User: The target is a bacterial antibiotic biosynthesis monooxygenase.

Target sequence: MTAYNVVRMRVKEGREQDFIDRNWQVDPELMKGLKRISIVSTGDRNYCLIGEWEDAEAIAGAGPIMISALDTFRDTLEDLGLGTGVTEAMSGEAVIVGYGKGESP

Starting minibinder sequence: SKEKEEKFKRLMELPEEMIALVKNEAPLKEVEKVYNEIISVIQEIVKIAKEEGDTYMLEKVAFYKNQFDLLLRKSKRRN

Here is the predicted structure of the unmutated complex.
């Protein structure tokens, strides 16, 4: 079952390009079962990393690698003030995938 | 502290065991046993990290807990 993780971050003022550049340097081949990563700007220096994975086990197995990757750009991030540090993370298995594909013809 | 770091190393070893159980469709009770061990280790780390003001360790542990919760939810859905 396809699974997703979402990581919310807020980037320090003046550090957004550095954050983007460092994220490009993360090697996705170290993350077994990763299908796609998107990092979206949601305004006010907020960003969401959205990962699409083959299954939930792939997300769980990538934990140490994802923490290592975070460390490479951690200094560009603000504390979110939620007691979780610089990230707010959630994950789940998809209950719906591919809008519109089931309406063919 | 060394104690906190040793417990975190143990926490990093536990995912492989839980992942294997979930992949092999083990009974929920077996998955829950490993999950409960993981939660116990997390609780010990959180106590020490709070006493030391180690917010980075608190963040790492919260990130890991999300992943273990995901695996447990998957196992419950199957059973």
């Amino acid at each position: 079952m396809t699974a997703y993780n979402v990581v919310r971050m807020r980037v320090k003022e003046g550090r957004e390009q550095d954050f983007i550049d460092r994220n490009w340097q993360v090697d996705p081949e170290l993350m077994k079962g990763l299908k796609r990563i998107s990092i979206v700007s949601t305004g006010d220096r907020n960003y969401c990393l959205i990962g699409e994975w083959e299954d939930a086990e792939a997300i769980a197995g990538a934990g140490p690698i994802m923490i290592s990757a975070l460390d490479t750009f951690r200094d560009t991030l603000e504390d979110l003030g939620l007691g979780t540090g610089v990230t707010e993370a959630m994950s789940g298995e998809a209950v719906i995938v591919g809008y519109g594909k089931g309406e063919s013809p | 502290s060394k104690e906190k770091e040793e417990k975190f190393k143990r926490l990093m070893e536990l995912p492989e065991e839980m992942i294997a159980l979930v992949k092999n469709e083990a009974p929920l009770k077996e998955v829950e046993k490993v999950y409960n061990e993981i939660i116990s280790v997390i609780q010990e780390i959180v106590k020490i990290a709070k006493e030391e003001g180690d917010t980075y360790m608190l963040e790492k542990v919260a990130f890991y807990k999300n992943q273990f919760d995901l695996l447990l939810r998957k196992s419950k859905r199957r059973n």

Advisor: All structures and binding outcomes here come from computational predictions of the interface, not from measurements.

User: What happens to the binder with isoleucine in place of Phe63 and glutamate in place of both Lys74 and Arg77?

Advisor: Predicted binding is reduced, so the starting design stays. Lys74 and Arg77, on the binder's third helix, form salt bridges with target Glu57 and Glu93 respectively, whereas glutamates put like charges together. Ile63 keeps the phenylalanine's contact with target Ile67 but loses Met66 and Ala89. Either effect could contribute.

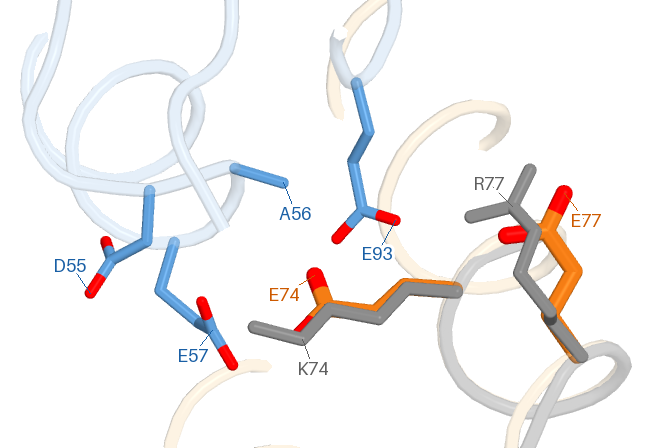
Glutamates in place of Lys74 and Arg77 near target Glu57 and Glu93, with old side chains gray, new ones orange and target residues blue. The close-ups each come from a single predicted structure, whose polar contacts are dashed; the description keeps to bonds found in a majority of the models.

User: What about tryptophan in place of Met12, methionine in place of Glu59 and histidine in place of Leu70?

Advisor: This is expected to be a much weaker binder, with no reliable placement on the target. Originally, Met12 touches target Pro64, Glu59 pairs with target Arg74, and Leu70 sits against target Ala56, Ile59, Ser91 and Gly92. Added bulk, lost charge or added polarity could be responsible.

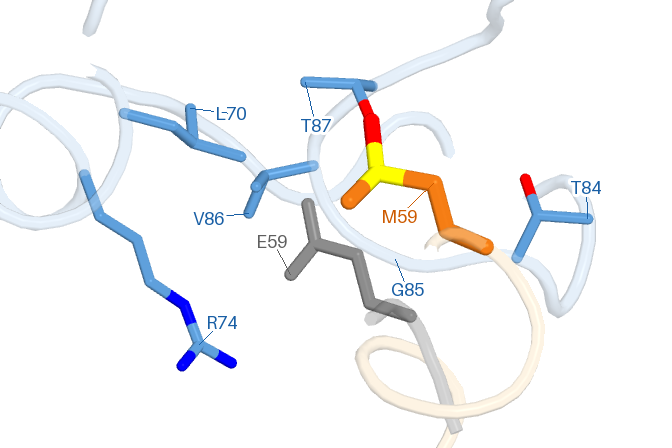
Methionine in place of Glu59, with target Arg74, Thr84 and Gly85.

User: And phenylalanine in place of Tyr64?

Advisor: Predicted binding is unchanged. Both rings lie against target Gly63, Pro64 and Ile67, suggesting that the hydroxyl adds little. Tyrosine stays.

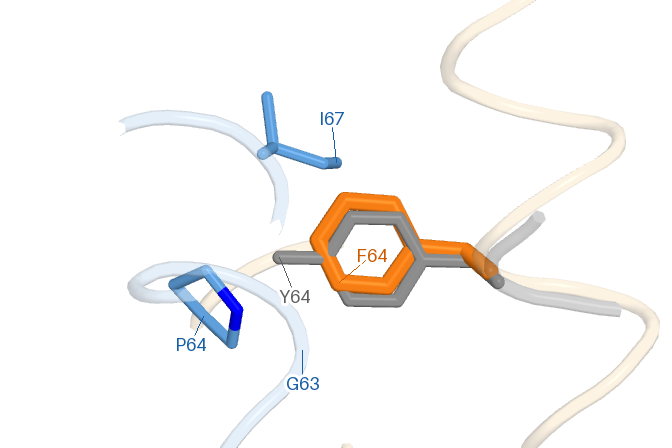
Phenylalanine in place of Tyr64, with target Gly63, Pro64 and Ile67.

User: How does glutamate in place of Leu71 fare?

Advisor: It is predicted to destabilize the complex severely. Leucine rests against target Ala56, Glu57 and Ala60, while the mutant has no dependable bound arrangement. A carboxylate probably suits neither the alanines' methyl groups nor the neighboring acid.

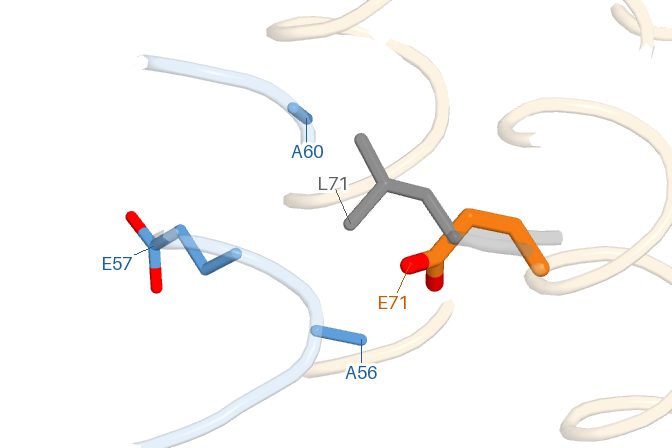
Glutamate in place of Leu71, with target Ala56, Glu57 and Ala60.

User: Suppose we put glycine in place of both Lys23 and Lys74, and leucine in place of Lys60.

Advisor: The modelled interaction gets weaker. Gly23, on the first helix, loses contact with target Glu57, and Gly74 gives up the salt bridge to it and only grazes target Glu93. Leu60 still touches target Ile67. The lost bridge is a plausible cause, though glycines can also loosen helices.

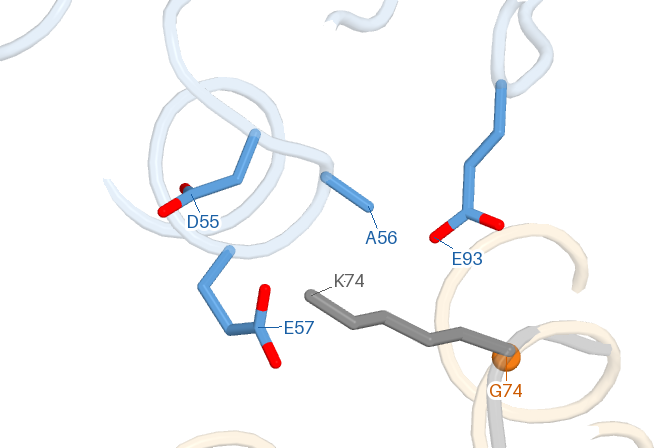
Glycine in place of Lys74, with target Glu57 and Glu93.

User: What does tyrosine in place of Lys60 do?

Advisor: Predicted binding stays about the same. Tyrosine keeps the contact with target Ile67, reaches target Arg74 and hydrogen-bonds to target Asp71. However, binder Tyr56 loses its own bond to Asp71, so gain and loss may cancel. Lysine stays.

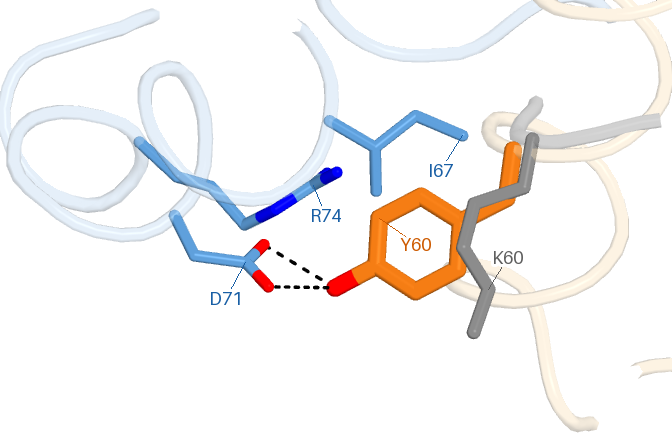
Tyrosine in place of Lys60, with target Ile67, Asp71 and Arg74.

User: And histidine in place of Lys23?

Advisor: The modelled interaction is essentially unchanged, and the mutation is not kept. Histidine only brushes target Glu57, so the lysine's closer contact seems to matter little.

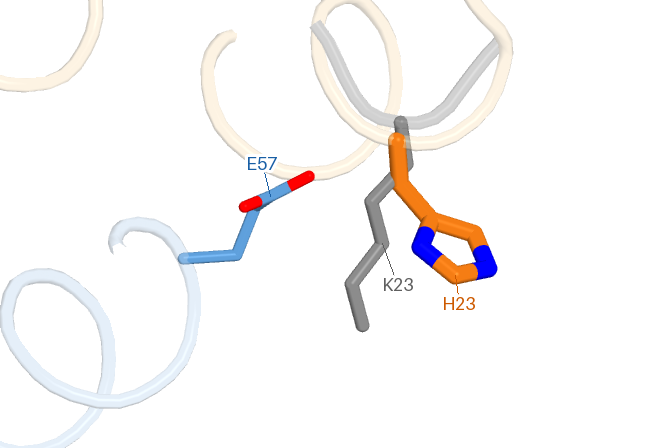
Histidine in place of Lys23, with target Glu57.

User: Next come valine in place of Met12, asparagine in place of Glu59 and phenylalanine in place of Asn66.

Advisor: Together they are computed to be neutral, and none is kept. Val12 still touches target Pro64. Asn59 trades the salt bridge for hydrogen bonds to target Arg74, Thr87 and the Thr84 backbone. Phe66 leans on target Ala89, which asparagine hardly reaches. Individual gains and losses could be hidden here.

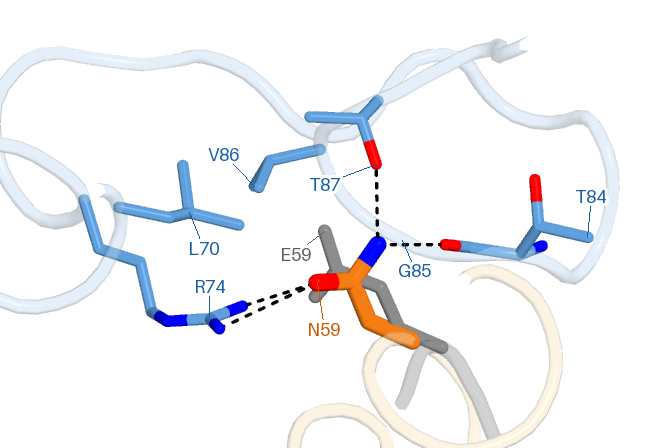
Asparagine in place of Glu59, with target Arg74, Thr84 and Thr87.

User: What about glutamine in place of Glu59, tyrosine in place of Phe63 and proline in place of Arg77?

Advisor: The combination is computed to be unfavorable. Gln59 hydrogen-bonds to target Arg74 and Thr87, and Tyr63 keeps the ring's contacts while bonding to target Asn5. But Pro77 loses the salt bridge to target Glu93 and may distort the helix, and binder Leu70 loses contact with target Ile59. These losses may outweigh the new bonds.

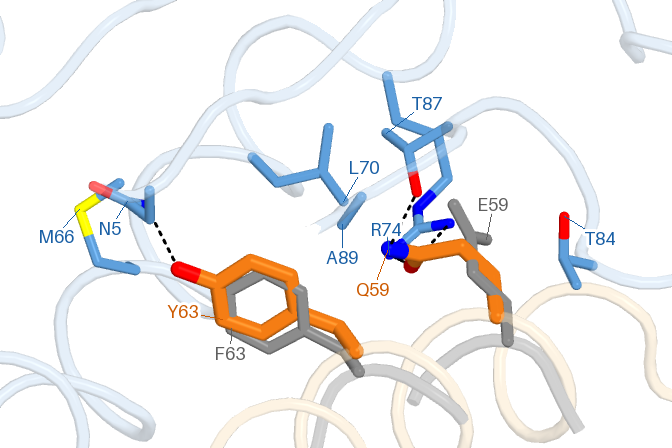
Glutamine in place of Glu59 and tyrosine in place of Phe63, with target Asn5, Arg74 and Thr87.

User: How about methionine in place of Pro15?

Advisor: This is expected to be a much stronger binder, and it becomes the best design so far. Proline makes no lasting target contact, whereas methionine reaches from the first helix to target Pro64. Elsewhere, binder Tyr56, Ala62 and Asn66 gain contacts with target Asp71, Thr84 and Met90 respectively, while binder Ile19 loses target Glu57. The benefit may combine new hydrophobic contact with a more regular helix.

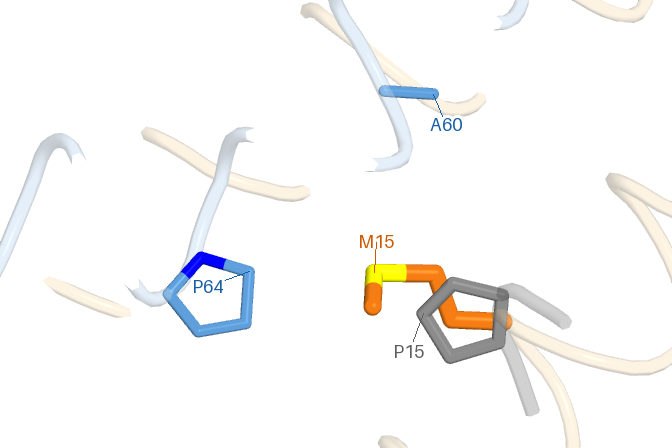
Methionine in place of Pro15, with target Ala60 and Pro64.

User: Building on that, what does glycine in place of Ala62 do?

Advisor: Predicted binding is about the same. Alanine's contact with target Thr84 disappears, so it is probably a minor one. Alanine stays.

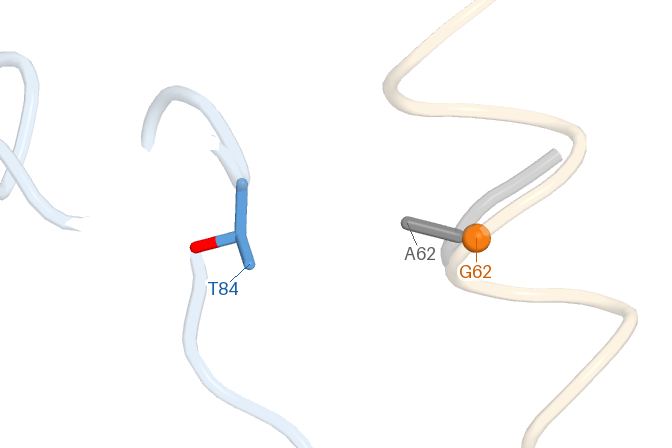
Glycine in place of Ala62, with target Thr84.

User: And glutamate in place of Ala20?

Advisor: It is computed to be neutral and is not kept. Neither residue makes a steady contact with the target from this spot on the first helix.

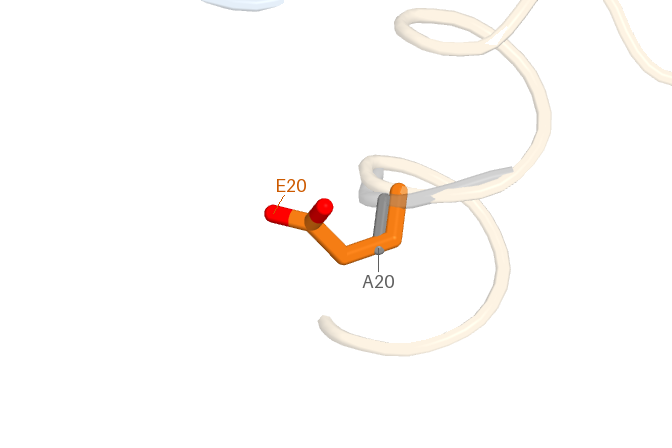
Glutamate in place of Ala20, with no target residue near enough to draw.

User: Now take asparagine in place of Lys23 and tyrosine in place of both Glu59 and Arg73.

Advisor: Predicted binding is sharply reduced, and the binder's position becomes uncertain. The mutations replace the residues that touch target Glu57, pair with target Arg74 and hydrogen-bond to the target's Ser91 backbone. Large rings may fit those polar sites poorly, but no single mutation can be blamed.

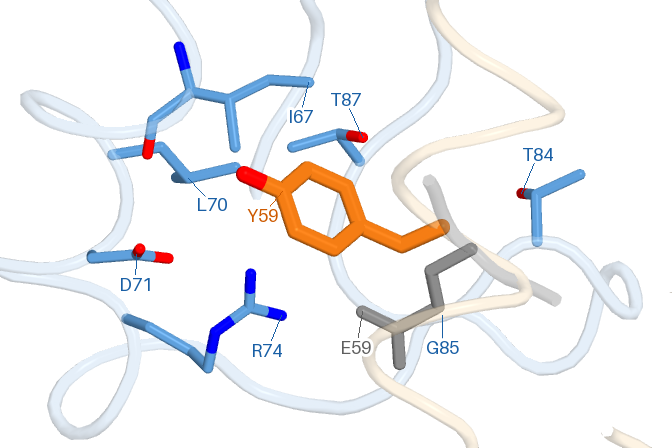
Tyrosine in place of Glu59, with target Arg74, Thr84 and Thr87.

User: What about phenylalanine in place of Asn66 on its own?

Advisor: The modelled interaction gets weaker. In the best design so far, Asn66 touches target Met90 and hydrogen-bonds to target Ser91, while phenylalanine only meets target Ala89. The earlier neutral step containing this mutation starts from a design without that bond, which may explain the difference.

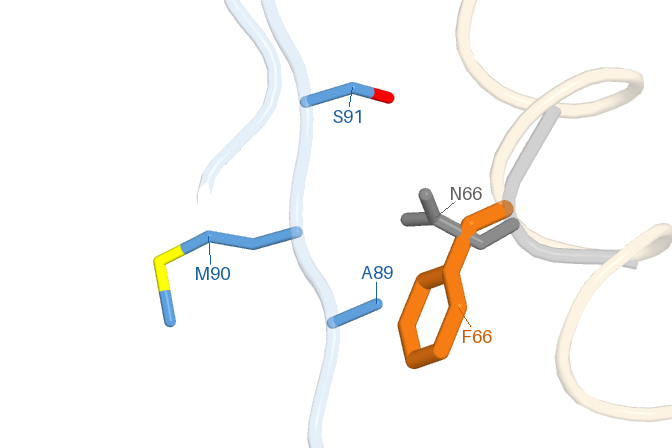
Phenylalanine in place of Asn66, with target Ala89, Met90 and Ser91.

User: And aspartate in place of both Tyr56 and Gln67, with methionine in place of Phe63?

Advisor: These are predicted to destabilize the complex. Asp56 loses the hydrogen bond to target Asp71. Met63 keeps target Ile67 and gains target Leu70, but leaves Met66 and Ala89. Asp67 keeps target Ala60 but loses Ile59. Binder Asn66 also shifts its bond from target Ser91 to the Ala89 backbone. Losing both rings plausibly contributes.

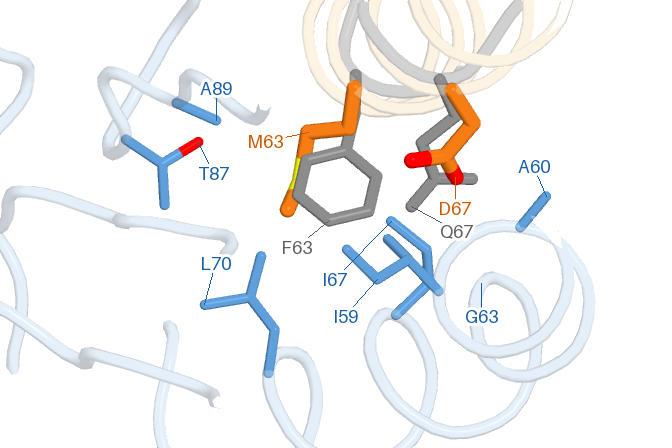
Methionine in place of Phe63 and aspartate in place of Gln67, with target Ile59, Ala60, Ile67 and Leu70.

User: What happens with glycine in place of Tyr56, serine in place of Glu59 and leucine in place of Phe63?

Advisor: The set is computed to be highly unfavorable. Gly56 cannot bond to target Asp71, Ser59 exchanges the salt bridge with target Arg74 for a bond to the Thr84 backbone, and Leu63 only skims the hydrophobic patch around target Ile67. Shrinking all three probably leaves this region underfilled.

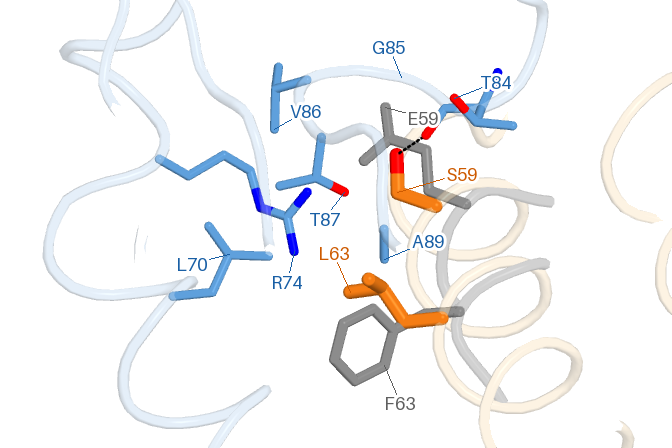
Serine in place of Glu59 and leucine in place of Phe63, with target Leu70, Arg74, Thr84 and Ala89.

User: How do glutamine in place of both Asn66 and Arg78, and serine in place of Gln67, fare?

Advisor: Predicted binding is improved, making this the best design so far. Gln66 bonds to the target's Ala89 backbone instead of Ser91. Ser67 keeps target Ala60 but loses Ile59, and Gln78 gives up faint contacts with target Met1 and Glu93. Binder Ile19 regains target Glu57, and binder Arg77 reaches target Met1. These contacts do not clearly explain the gain.

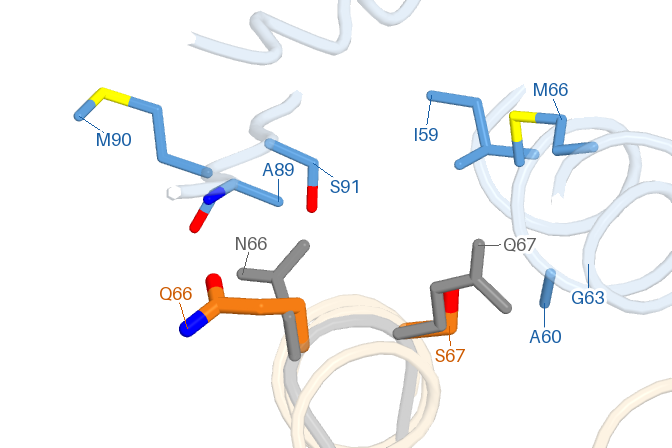
Glutamine in place of Asn66 and serine in place of Gln67, with target Ile59, Ala60, Ala89 and Ser91.

User: From there, what about glutamate in place of Lys23, glutamine in place of Glu59 and asparagine in place of Gln66?

Advisor: The modelled interaction gets stronger, and all three carry forward. Gln59 replaces the salt bridge with hydrogen bonds to target Arg74 and Thr87. The restored Asn66 touches target Ala89 and Met90 and bonds to both the side chain and backbone of Ser91. Glu23 makes fuller contact with target Glu57 despite their like charges, while binder Ile19 loses that contact. The hydrogen bonds may help, but their share cannot be separated.

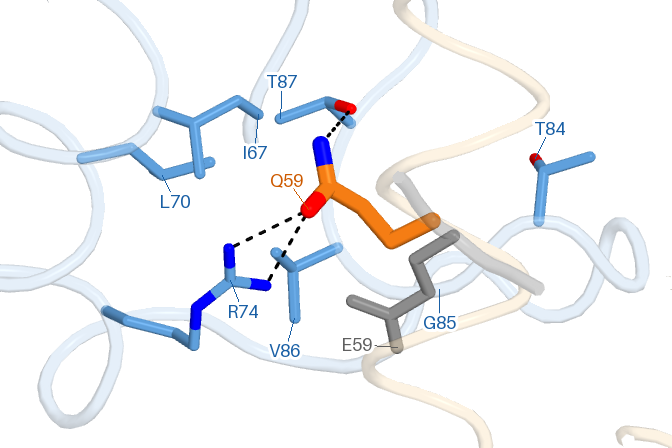
Glutamine in place of Glu59, with target Arg74, Gly85 and Thr87.

User: And histidine in place of Leu71?

Advisor: It is expected to be a far weaker binder, and the prediction settles on no trustworthy complex. As with glutamate, a more polar side chain seems unable to replace leucine against target Ala56, Glu57 and Ala60.

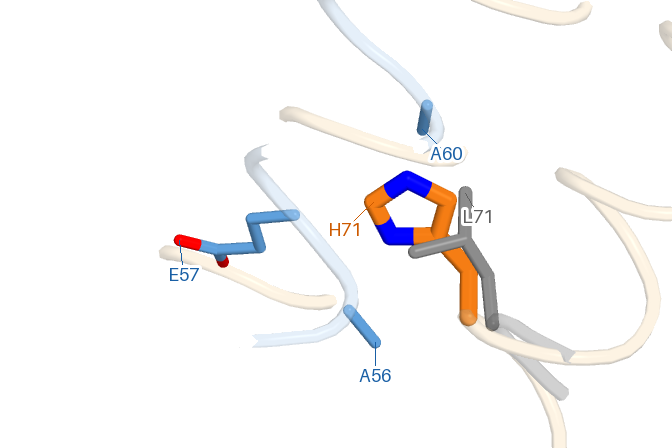
Histidine in place of Leu71, with target Ala56, Glu57 and Ala60.

User: Which design is best overall, and what does this target want?

Advisor: The best carries Met15, Glu23, Gln59, Ser67 and Gln78. It has a confidently modelled interface and is predicted to bind much more strongly than the start.

Final sequence: SKEKEEKFKRLMELMEEMIALVENEAPLKEVEKVYNEIISVIQEIVKIAKEEGDTYMLQKVAFYKNSFDLLLRKSKRQN

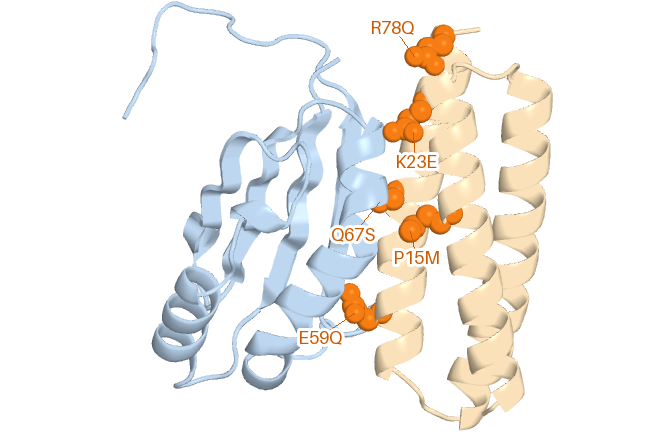
The final complex, with the target pale blue, the binder pale orange and side chains that differ from the start as orange spheres.

The predictions favor a hydrophobic center carried mainly by the binder's third helix. Single mutations give the clearest support for leucine at 71, against target Ala56 and Ala60, and for methionine rather than proline at 15, against target Pro64. Position 64 accepts tyrosine or phenylalanine. Phe63, over target Met66, Ile67 and Ala89, and Leu70, beside target Ile59, look worth keeping, though they change only in combinations.

Around that center, the predictions favor polar partners: asparagine at 66 for target Ser91, an amide or glutamate at 59 for target Arg74, and, on evidence from combinations, Tyr56 for target Asp71, Arg73 for the Ser91 backbone, and Lys74 and Arg77 for target Glu57 and Glu93. Binder positions 20, 23, 60 and 62 tolerate some change. The predictions argue against glutamate or histidine at 71, phenylalanine at 66 and, less directly, smaller side chains at 56 and 63 or acids at 74 and 77.